The starting design was an 84-residue minibinder modelled against LptC, a lipopolysaccharide export protein from the Pseudomonas syringae group.

Starting binder: MKPSQSKDGIVIFQIKGKKLTVEITLTKNGLEYEMNLEENASELERKLFSLFARMDMGLVMGNISEEELEELEEEIEEIIEELQ

Target: MKATDVSLLTTPNLNMYRGGAFPWHVQSKRGEVSSGGDQVELMDSVRVERTDEKQRTTIITSSRMTVFPQKEYAETDQDVRIDGAGGVTTAKGMKAYLKDSRMDLLSNVRGQYEAR

Backbone model:
């Protein structure tokens, strides 16, 4: 398969959820879709966000991310920043299982949150 | 030259393994986590890192229950004993 067989996107915008009213919203300034549509490469100011039923907002940002829409899964080997209701975390690399609202950080994790 | 990366807080928890480091510091702004894992880390070190990372993410997002925290802490302690 040739890498040049991708479709280019300007300001891609994706909604992913597990049947609830509170989806993960994924966007960037540029993207590329694989010829089969199974994989979307997001580039330039990638933002992944969700506001849950208790009004808690999680925002994940990175320079680049690969999204698998049918699996509601995303990953990056780049630096990520996660801003949440409880605090902020940065890491190098992440695997996001958006259906379960679970994020696996891969290395170099630095987190800060209020002690309660 | 001085690496003034020193935190303005008190380290309350620390693991210094071969390929895994975890440090939790209590500061005036709250808790700070610093964790590193090298790619060639052992299976136990990777599992331990993932448990701490899950705890960190749950706290940041605010979507982790006290029961889940307790379960993670128990798993962490078991793995720490295996690493000794």
């Amino acid at each position: 398969m040739k890498a040049t067989d991708v479709s280019l996107l300007t300001t891609p915008n994706l909604n992913m959820y597990r049947g609830g009213a509170f989806p993960w919203h994924v966007q960037s300034k540029r993207g590329e879709v694989s010829s089969g549509g199974d994989q979307v490469e997001l580039m330039d100011s990638v933002r992944v966000e969700r506001t849950d039923e208790k009004q808690r907002t999680t925002i994940i940002t990175s320079s680049r991310m690969t999204v698998f829409p049918q699996k509601e899964y995303a990953e990056t080997d780049q630096d990520v920043r996660i801003d949440g209701a409880g605090g902020v975390t940065t890491a190098k690399g992440m695997k996001a299982y958006l259906k379960d609202s679970r994020m696996d950080l891969l290395s170099n994790v630095r987190g800060q949150y209020e002690a309660r | 030259m001085k690496p003034s990366q020193s935190k303005d807080g008190i380290v309350i928890f620390q693991i210094k393994g071969k390929k895994l480091t975890v440090e939790i510091t209590l500061t005036k702004n709250g808790l700070e986590y610093e964790m590193n894992l090298e790619e060639n880390a052992s299976e136990l070190e990777r599992k331990l890192f993932s448990l701490f990372a899950r705890m960190d993410m749950g706290l940041v997002m605010g979507n982790i229950s006290e029961e889940e925290l307790e379960e993670l802490e128990e798993e962490i302690e078991e793995i720490i004993e295996e690493l000794q």

The binder's third strand ran alongside a target strand, with Leu31, Tyr33 and Met35 forming backbone hydrogen bonds to target Tyr113, Gly111 and Val109. Its first helix lay across the neighbouring strands, from Phe49 near target Leu106 to Met61 near target Thr58. All structures and binding effects described here were predicted by computation, and none was measured in an experiment. Each step made one or more substitutions in the baseline, meaning the best design up to that point.

The first step changed binder leucine 59, which rested against target Tyr113, to phenylalanine. The variant was predicted to engage the target about as tightly as the baseline, and was not kept. The ring met the same tyrosine, and added contacts elsewhere, including a backbone hydrogen bond from binder Asn29 to target Ala115, brought no evident benefit.

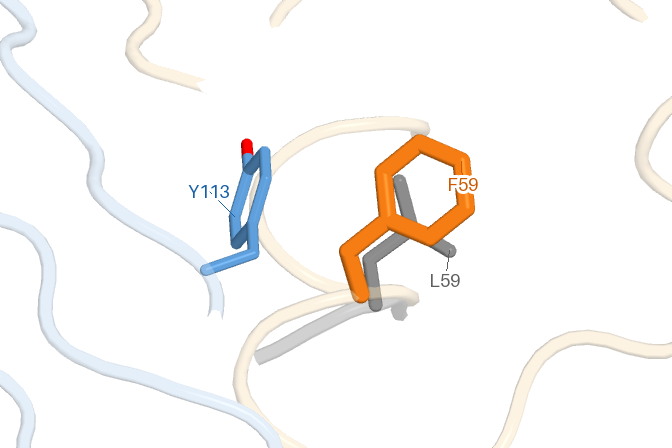
Leucine 59 to phenylalanine beside target Tyr113, with the old side chain gray, the new one orange and the target blue. Dashes in these pictures mark polar contacts in a single prediction; the text follows the consensus of the predictions, so the two can differ.

Next, binder methionine 35, whose side chain and backbone both met target Val109, became glutamate. Modelled binding was impaired, and methionine stayed. Glutamate preserved the backbone pairing but lost the side-chain packing, probably because a charged group is a poor partner for a nonpolar valine.

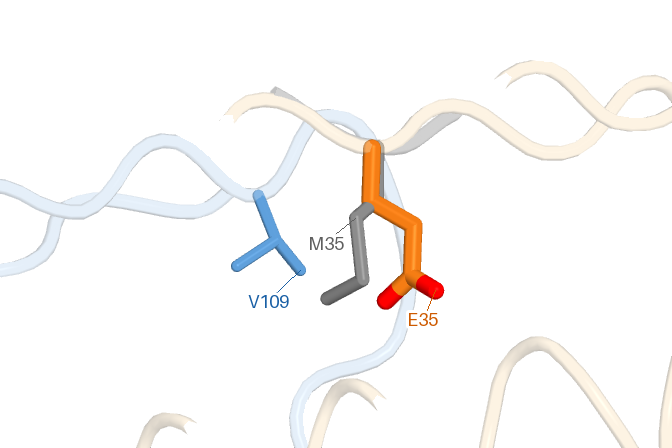
Methionine 35 to glutamate, with target Val109.

Binder alanine 53, a helix residue that only grazed target Leu105, was changed to serine. This was expected to leave binding much as it was, so the baseline stood. Serine also just brushed the leucine, suggesting that a hydroxyl added too little reach to matter.

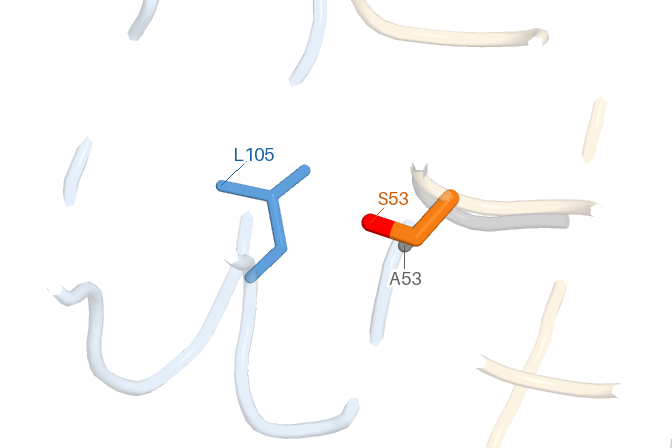
Alanine 53 to serine, with target Leu105.

The fourth step changed binder phenylalanine 49, which lay against target Leu106, Ser107 and Val109, to isoleucine. Swapped into the baseline, it severely impaired predicted binding and was dropped. No reliable bound arrangement emerged, so there were no new contacts to interpret. A short, branched side chain may have been unable to replace the broad face of a ring.

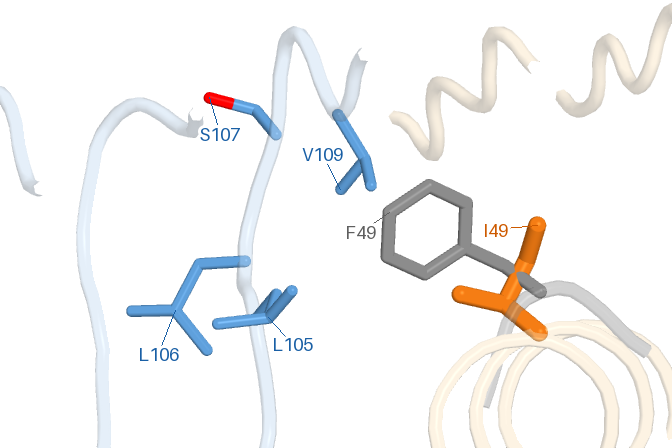
Phenylalanine 49 to isoleucine, with target Leu105, Leu106, Ser107 and Val109.

Two binder substitutions then came together, asparagine 36 to glutamine and aspartate 56 to glutamine. The asparagine had hydrogen-bonded to the backbone of target Asn108, and the aspartate to target Thr89. The variant was computed to bind about as tightly as the baseline, and neither change was kept. Gln36 rested against Asn108, while Gln56 had no consistent partner. Perhaps neither original bond was essential, although opposing effects could have cancelled.

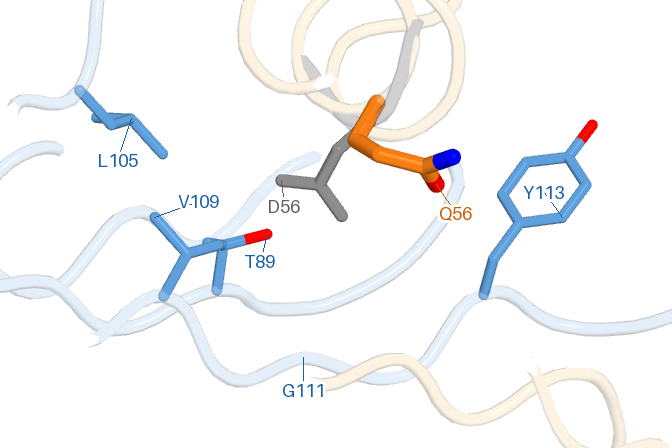
Aspartate 56 to glutamine, with target Thr89, Leu105, Val109, Gly111 and Tyr113.

The sixth step returned to the ring on target Leu106, Ser107 and Val109, changing binder phenylalanine 49 to arginine. Predicted binding was greatly impaired, and phenylalanine remained. Arginine hydrogen-bonded to the backbone of target Leu105 and Leu106 but gave up the packing. Polar groups must shed water to form such bonds, which probably made them poor compensation for the ring.

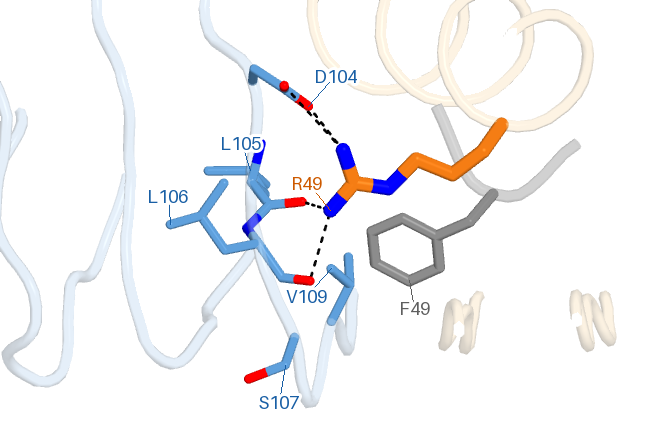
Phenylalanine 49 to arginine, with target Asp104 through Ser107 and Val109.

Binder alanine 53, still scarcely reaching target Leu105, next became isoleucine. The substitution was expected to improve binding, and it entered the baseline. Ile53 packed against target Asp104, Leu105 and Val109, although the binder lost contacts with target Ser101 and Ser107. The larger nonpolar side chain probably filled space that both alanine and serine had left empty.

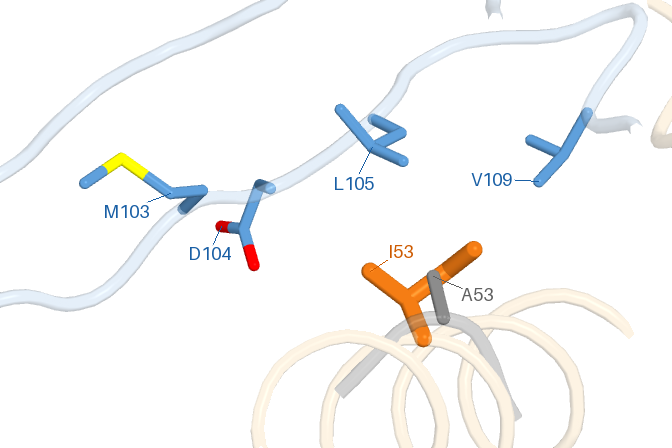
Alanine 53 to isoleucine, with target Met103, Asp104, Leu105 and Val109.

The eighth step changed lysine 47 to glutamate and methionine 57 to isoleucine in the binder's helix. The lysine had no lasting target contact, whereas the methionine touched target Ile82, Thr89, Met103 and Leu105. Together the changes boosted computed binding, and both were carried forward. Glu47 also lacked a steady partner, and Ile57 retained only Met103 and Leu105, while binder Val60 gained target Thr89 and binder Met61 gained target Met103. The helix may have settled better, or the altered charge may have helped, but neither substitution was tested alone.

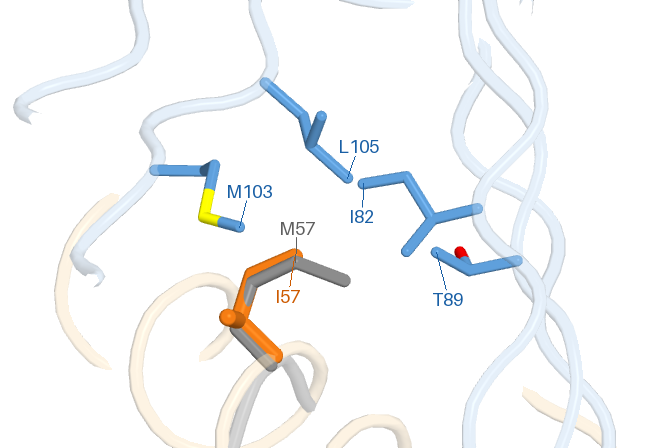
Methionine 57 to isoleucine, with target Ile82, Thr89, Met103 and Leu105.

Binder methionine 61, nestled against target Trp24, Thr58 and Met103, was then changed to histidine. This binder was predicted to engage the target far less tightly than the baseline, and was discarded. Histidine touched and hydrogen-bonded to Thr58 but lost Trp24 and Met103. A rigid, polar ring apparently suited this largely nonpolar site less well than a flexible methionine.

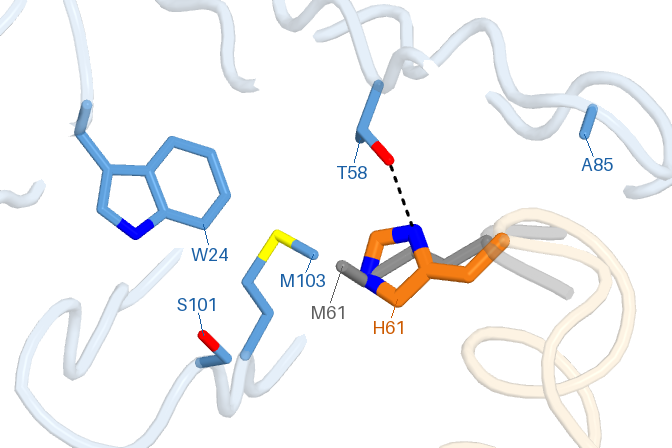
Methionine 61 to histidine, with target Trp24, Thr58, Ala85, Ser101 and Met103.

The tenth step changed binder valine 60 to glutamine. Valine sat among target Ile82, Gly87, Val88, Thr89 and Tyr113, its backbone bonded to the target loop at Ala85 and Gly86. In the model, binding was impaired, so valine stayed. Glutamine added hydrogen bonds to Thr89 and the backbone of Gly87 and Val88, but lost Ile82, and binder Ile57 parted from target Leu105. A compact nonpolar fit seemed to matter more than extra hydrogen bonds.

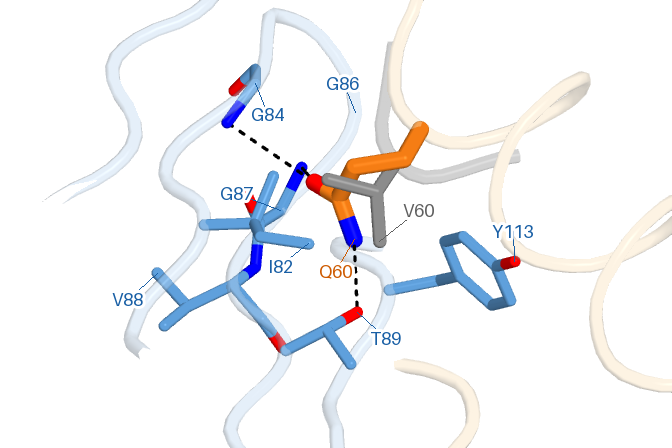
Valine 60 to glutamine, with target residues including Ile82, Gly87, Val88, Thr89 and Tyr113.

Next came binder glycine 30 to serine together with leucine 59 to phenylalanine. The glycine, in a loop, skimmed target Tyr113 through Ala115, and the leucine leaned on Tyr113. The pair was expected to leave binding about the same and was not adopted. Ser30 remained peripheral and Phe59 kept the same partner, so neither seemed to add useful packing.

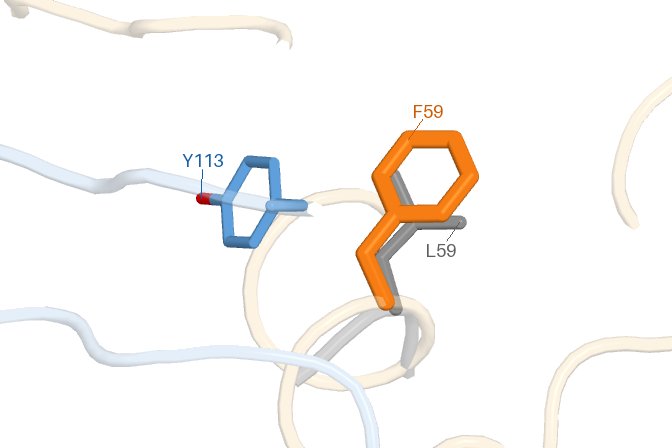
Leucine 59 to phenylalanine, with target Tyr113.

In the same binder loop, asparagine 29, lightly touching target Gln112 through Ala115, became glycine. Placed in the baseline, the change did not appreciably alter predicted binding and was set aside. Glycine still brushed target Tyr113 through Ala115, suggesting that the side chain had contributed little.

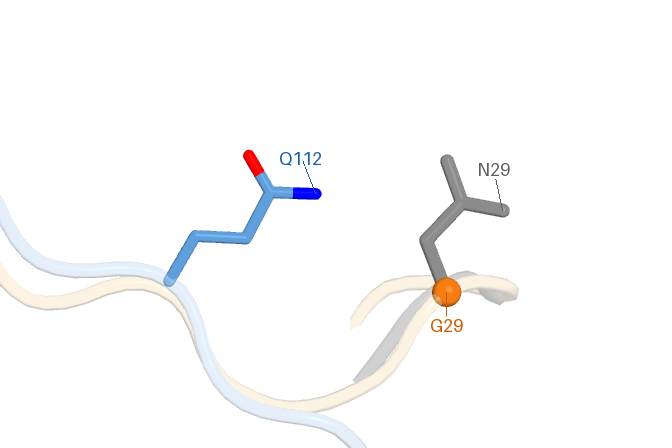
Asparagine 29 to glycine, with target Gln112.

The thirteenth step changed binder tyrosine 33 to methionine. This strand residue paired with the backbone of target Gly111 and lay against both Gly111 and Tyr113. The variant was predicted to engage the target more tightly and became the baseline. Met33 kept the backbone bond and the Tyr113 contact but no longer packed against Gly111, while binder Val60 gained a backbone bond to target Gly87. A slimmer, more flexible side chain may have let the helix seat better.

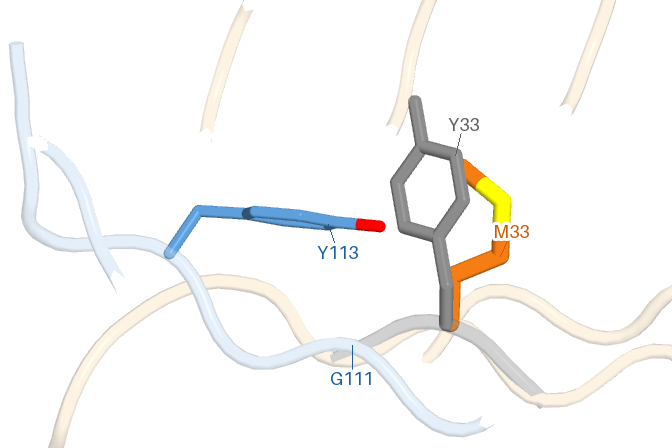
Tyrosine 33 to methionine, with target Gly111 and Tyr113.

Binder valine 60, now bonded to the target backbone from Ala85 to Gly87 and still touching partners including Ile82 and Tyr113, was changed to lysine. Computed binding was severely impaired, and the baseline stood. Lysine hydrogen-bonded to target Thr89 and the Gln112 backbone, but lost Ile82, Tyr113 and the bonds to Gly86 and Gly87. Binder Glu32, Met33 and Ile57 also lost packing, although Met61 gained some. Like glutamine, lysine was probably too long and polar here, with charge as a further burden.

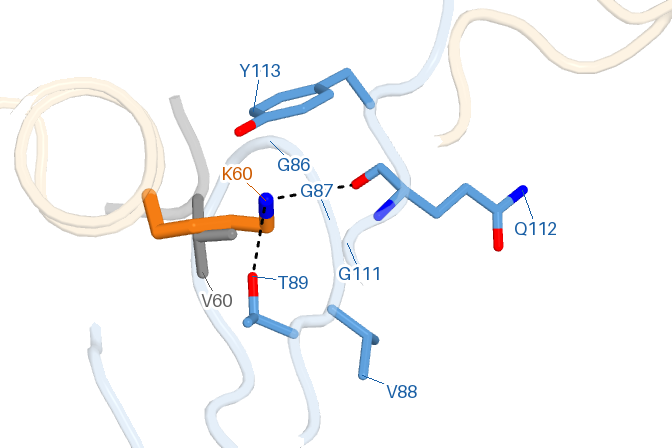
Valine 60 to lysine, with target Gly86 through Thr89 and Gly111 through Tyr113.

Binder leucine 48, a helix residue without a regular target partner, then became alanine. This was expected to leave binding essentially as it was, and leucine was retained. Alanine also stayed clear of the target, which probably explained the tolerance.

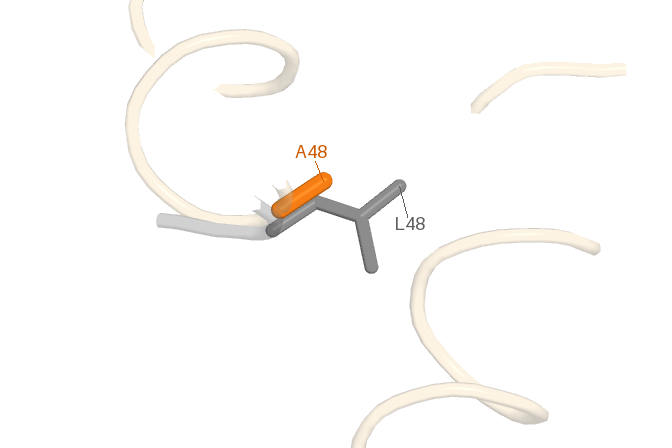
Leucine 48 to alanine, with no target residue near enough to draw.

The sixteenth step changed binder lysine 7, in a loop with no sustained target contact, to leucine. The swap made no real difference to modelled binding and was not kept. Leucine found no partner either, so its nonpolar surface presumably had nothing on the target to cover.

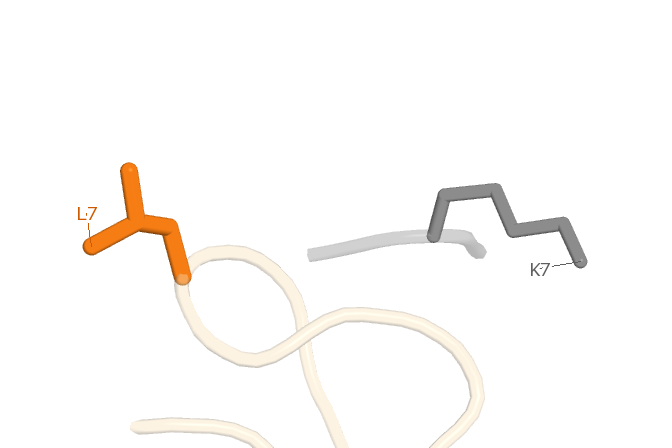
Lysine 7 to leucine, with the old binder overlaid on the new pose and no target residue nearby.

Binder asparagine 29 to glycine was then tried in the updated baseline, where the asparagine grazed only target Tyr113. The variant was predicted to hold the target about as tightly, and asparagine stayed. Glycine made glancing contact with target Tyr113 through Ala115, again suggesting a marginal position.

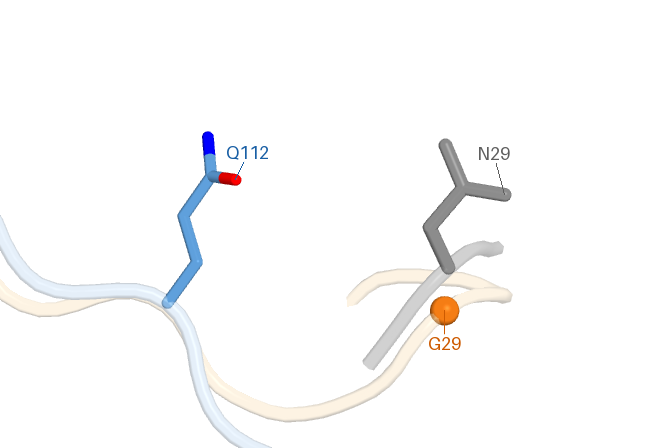
Asparagine 29 to glycine, with target Gln112.

Binder threonine 27, a loop residue lacking a stable target contact, next became isoleucine. Predicted binding was essentially unchanged, so the baseline remained. Isoleucine did not engage the target, and the backbone bond between binder Asn29 and target Ala115 reappeared, apparently adding little.

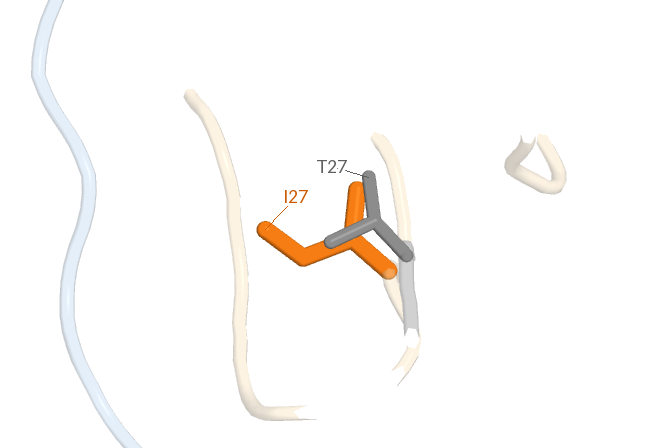
Threonine 27 to isoleucine, with no target residue near enough to draw.

The nineteenth step changed binder phenylalanine 49, now resting on target Leu106 and Val109, to tyrosine. This was expected to leave binding about level, and it was not adopted. Tyrosine packed against target Leu105 and hydrogen-bonded to the backbone of Leu105 and Leu106. Arginine had reached the same backbone and fared far worse, so the aromatic ring was the likely reason tyrosine was tolerated.

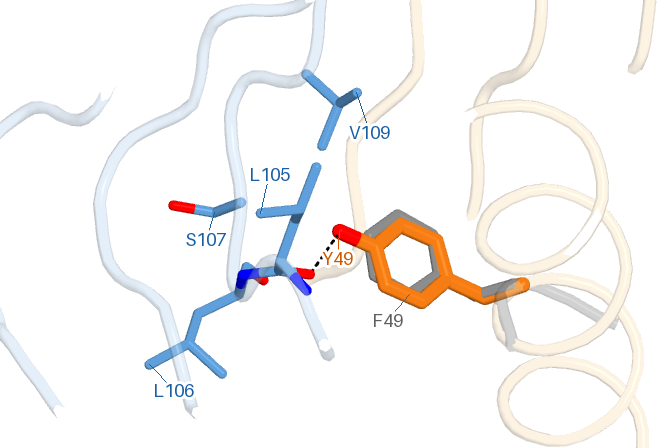
Phenylalanine 49 to tyrosine, with target Leu105, Leu106, Ser107 and Val109.

The best design overall carried tyrosine 33 to methionine, lysine 47 to glutamate, alanine 53 to isoleucine and methionine 57 to isoleucine. It was predicted to bind far better than the starting design, with a confidently modelled interface.

Final binder: MKPSQSKDGIVIFQIKGKKLTVEITLTKNGLEMEMNLEENASELERELFSLFIRMDIGLVMGNISEEELEELEEEIEEIIEELQ

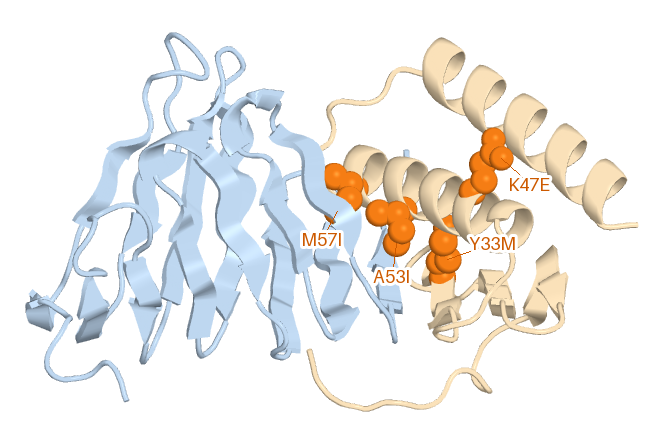
The final complex, with the target pale blue, the binder pale orange and the substituted side chains as orange spheres.

Taken together, the predictions favored a binder that paired its strand, at positions 31 to 35, with the target backbone and set a well-fitted nonpolar helix face beside it. On the strand, methionine was preferred to tyrosine at 33 and to glutamate at 35, while Glu34 kept a salt bridge to target Arg110 whose value was never tested. On the helix, they favored an aromatic ring at 49, isoleucine at 53 against target Leu105 and Val109, a compact valine at 60 between target Ile82 and Tyr113, and methionine at 61 against target Thr58 and Met103. Binder Ile57 and Glu47 were supported only as a pair.

The changes to avoid, by these predictions, were removing the ring at 49 and placing polar or charged side chains at 35, 60 or 61, even where they offered new hydrogen bonds. The substitutions tried at binder positions 7, 27, 29, 48 and 59 made little difference to expected binding.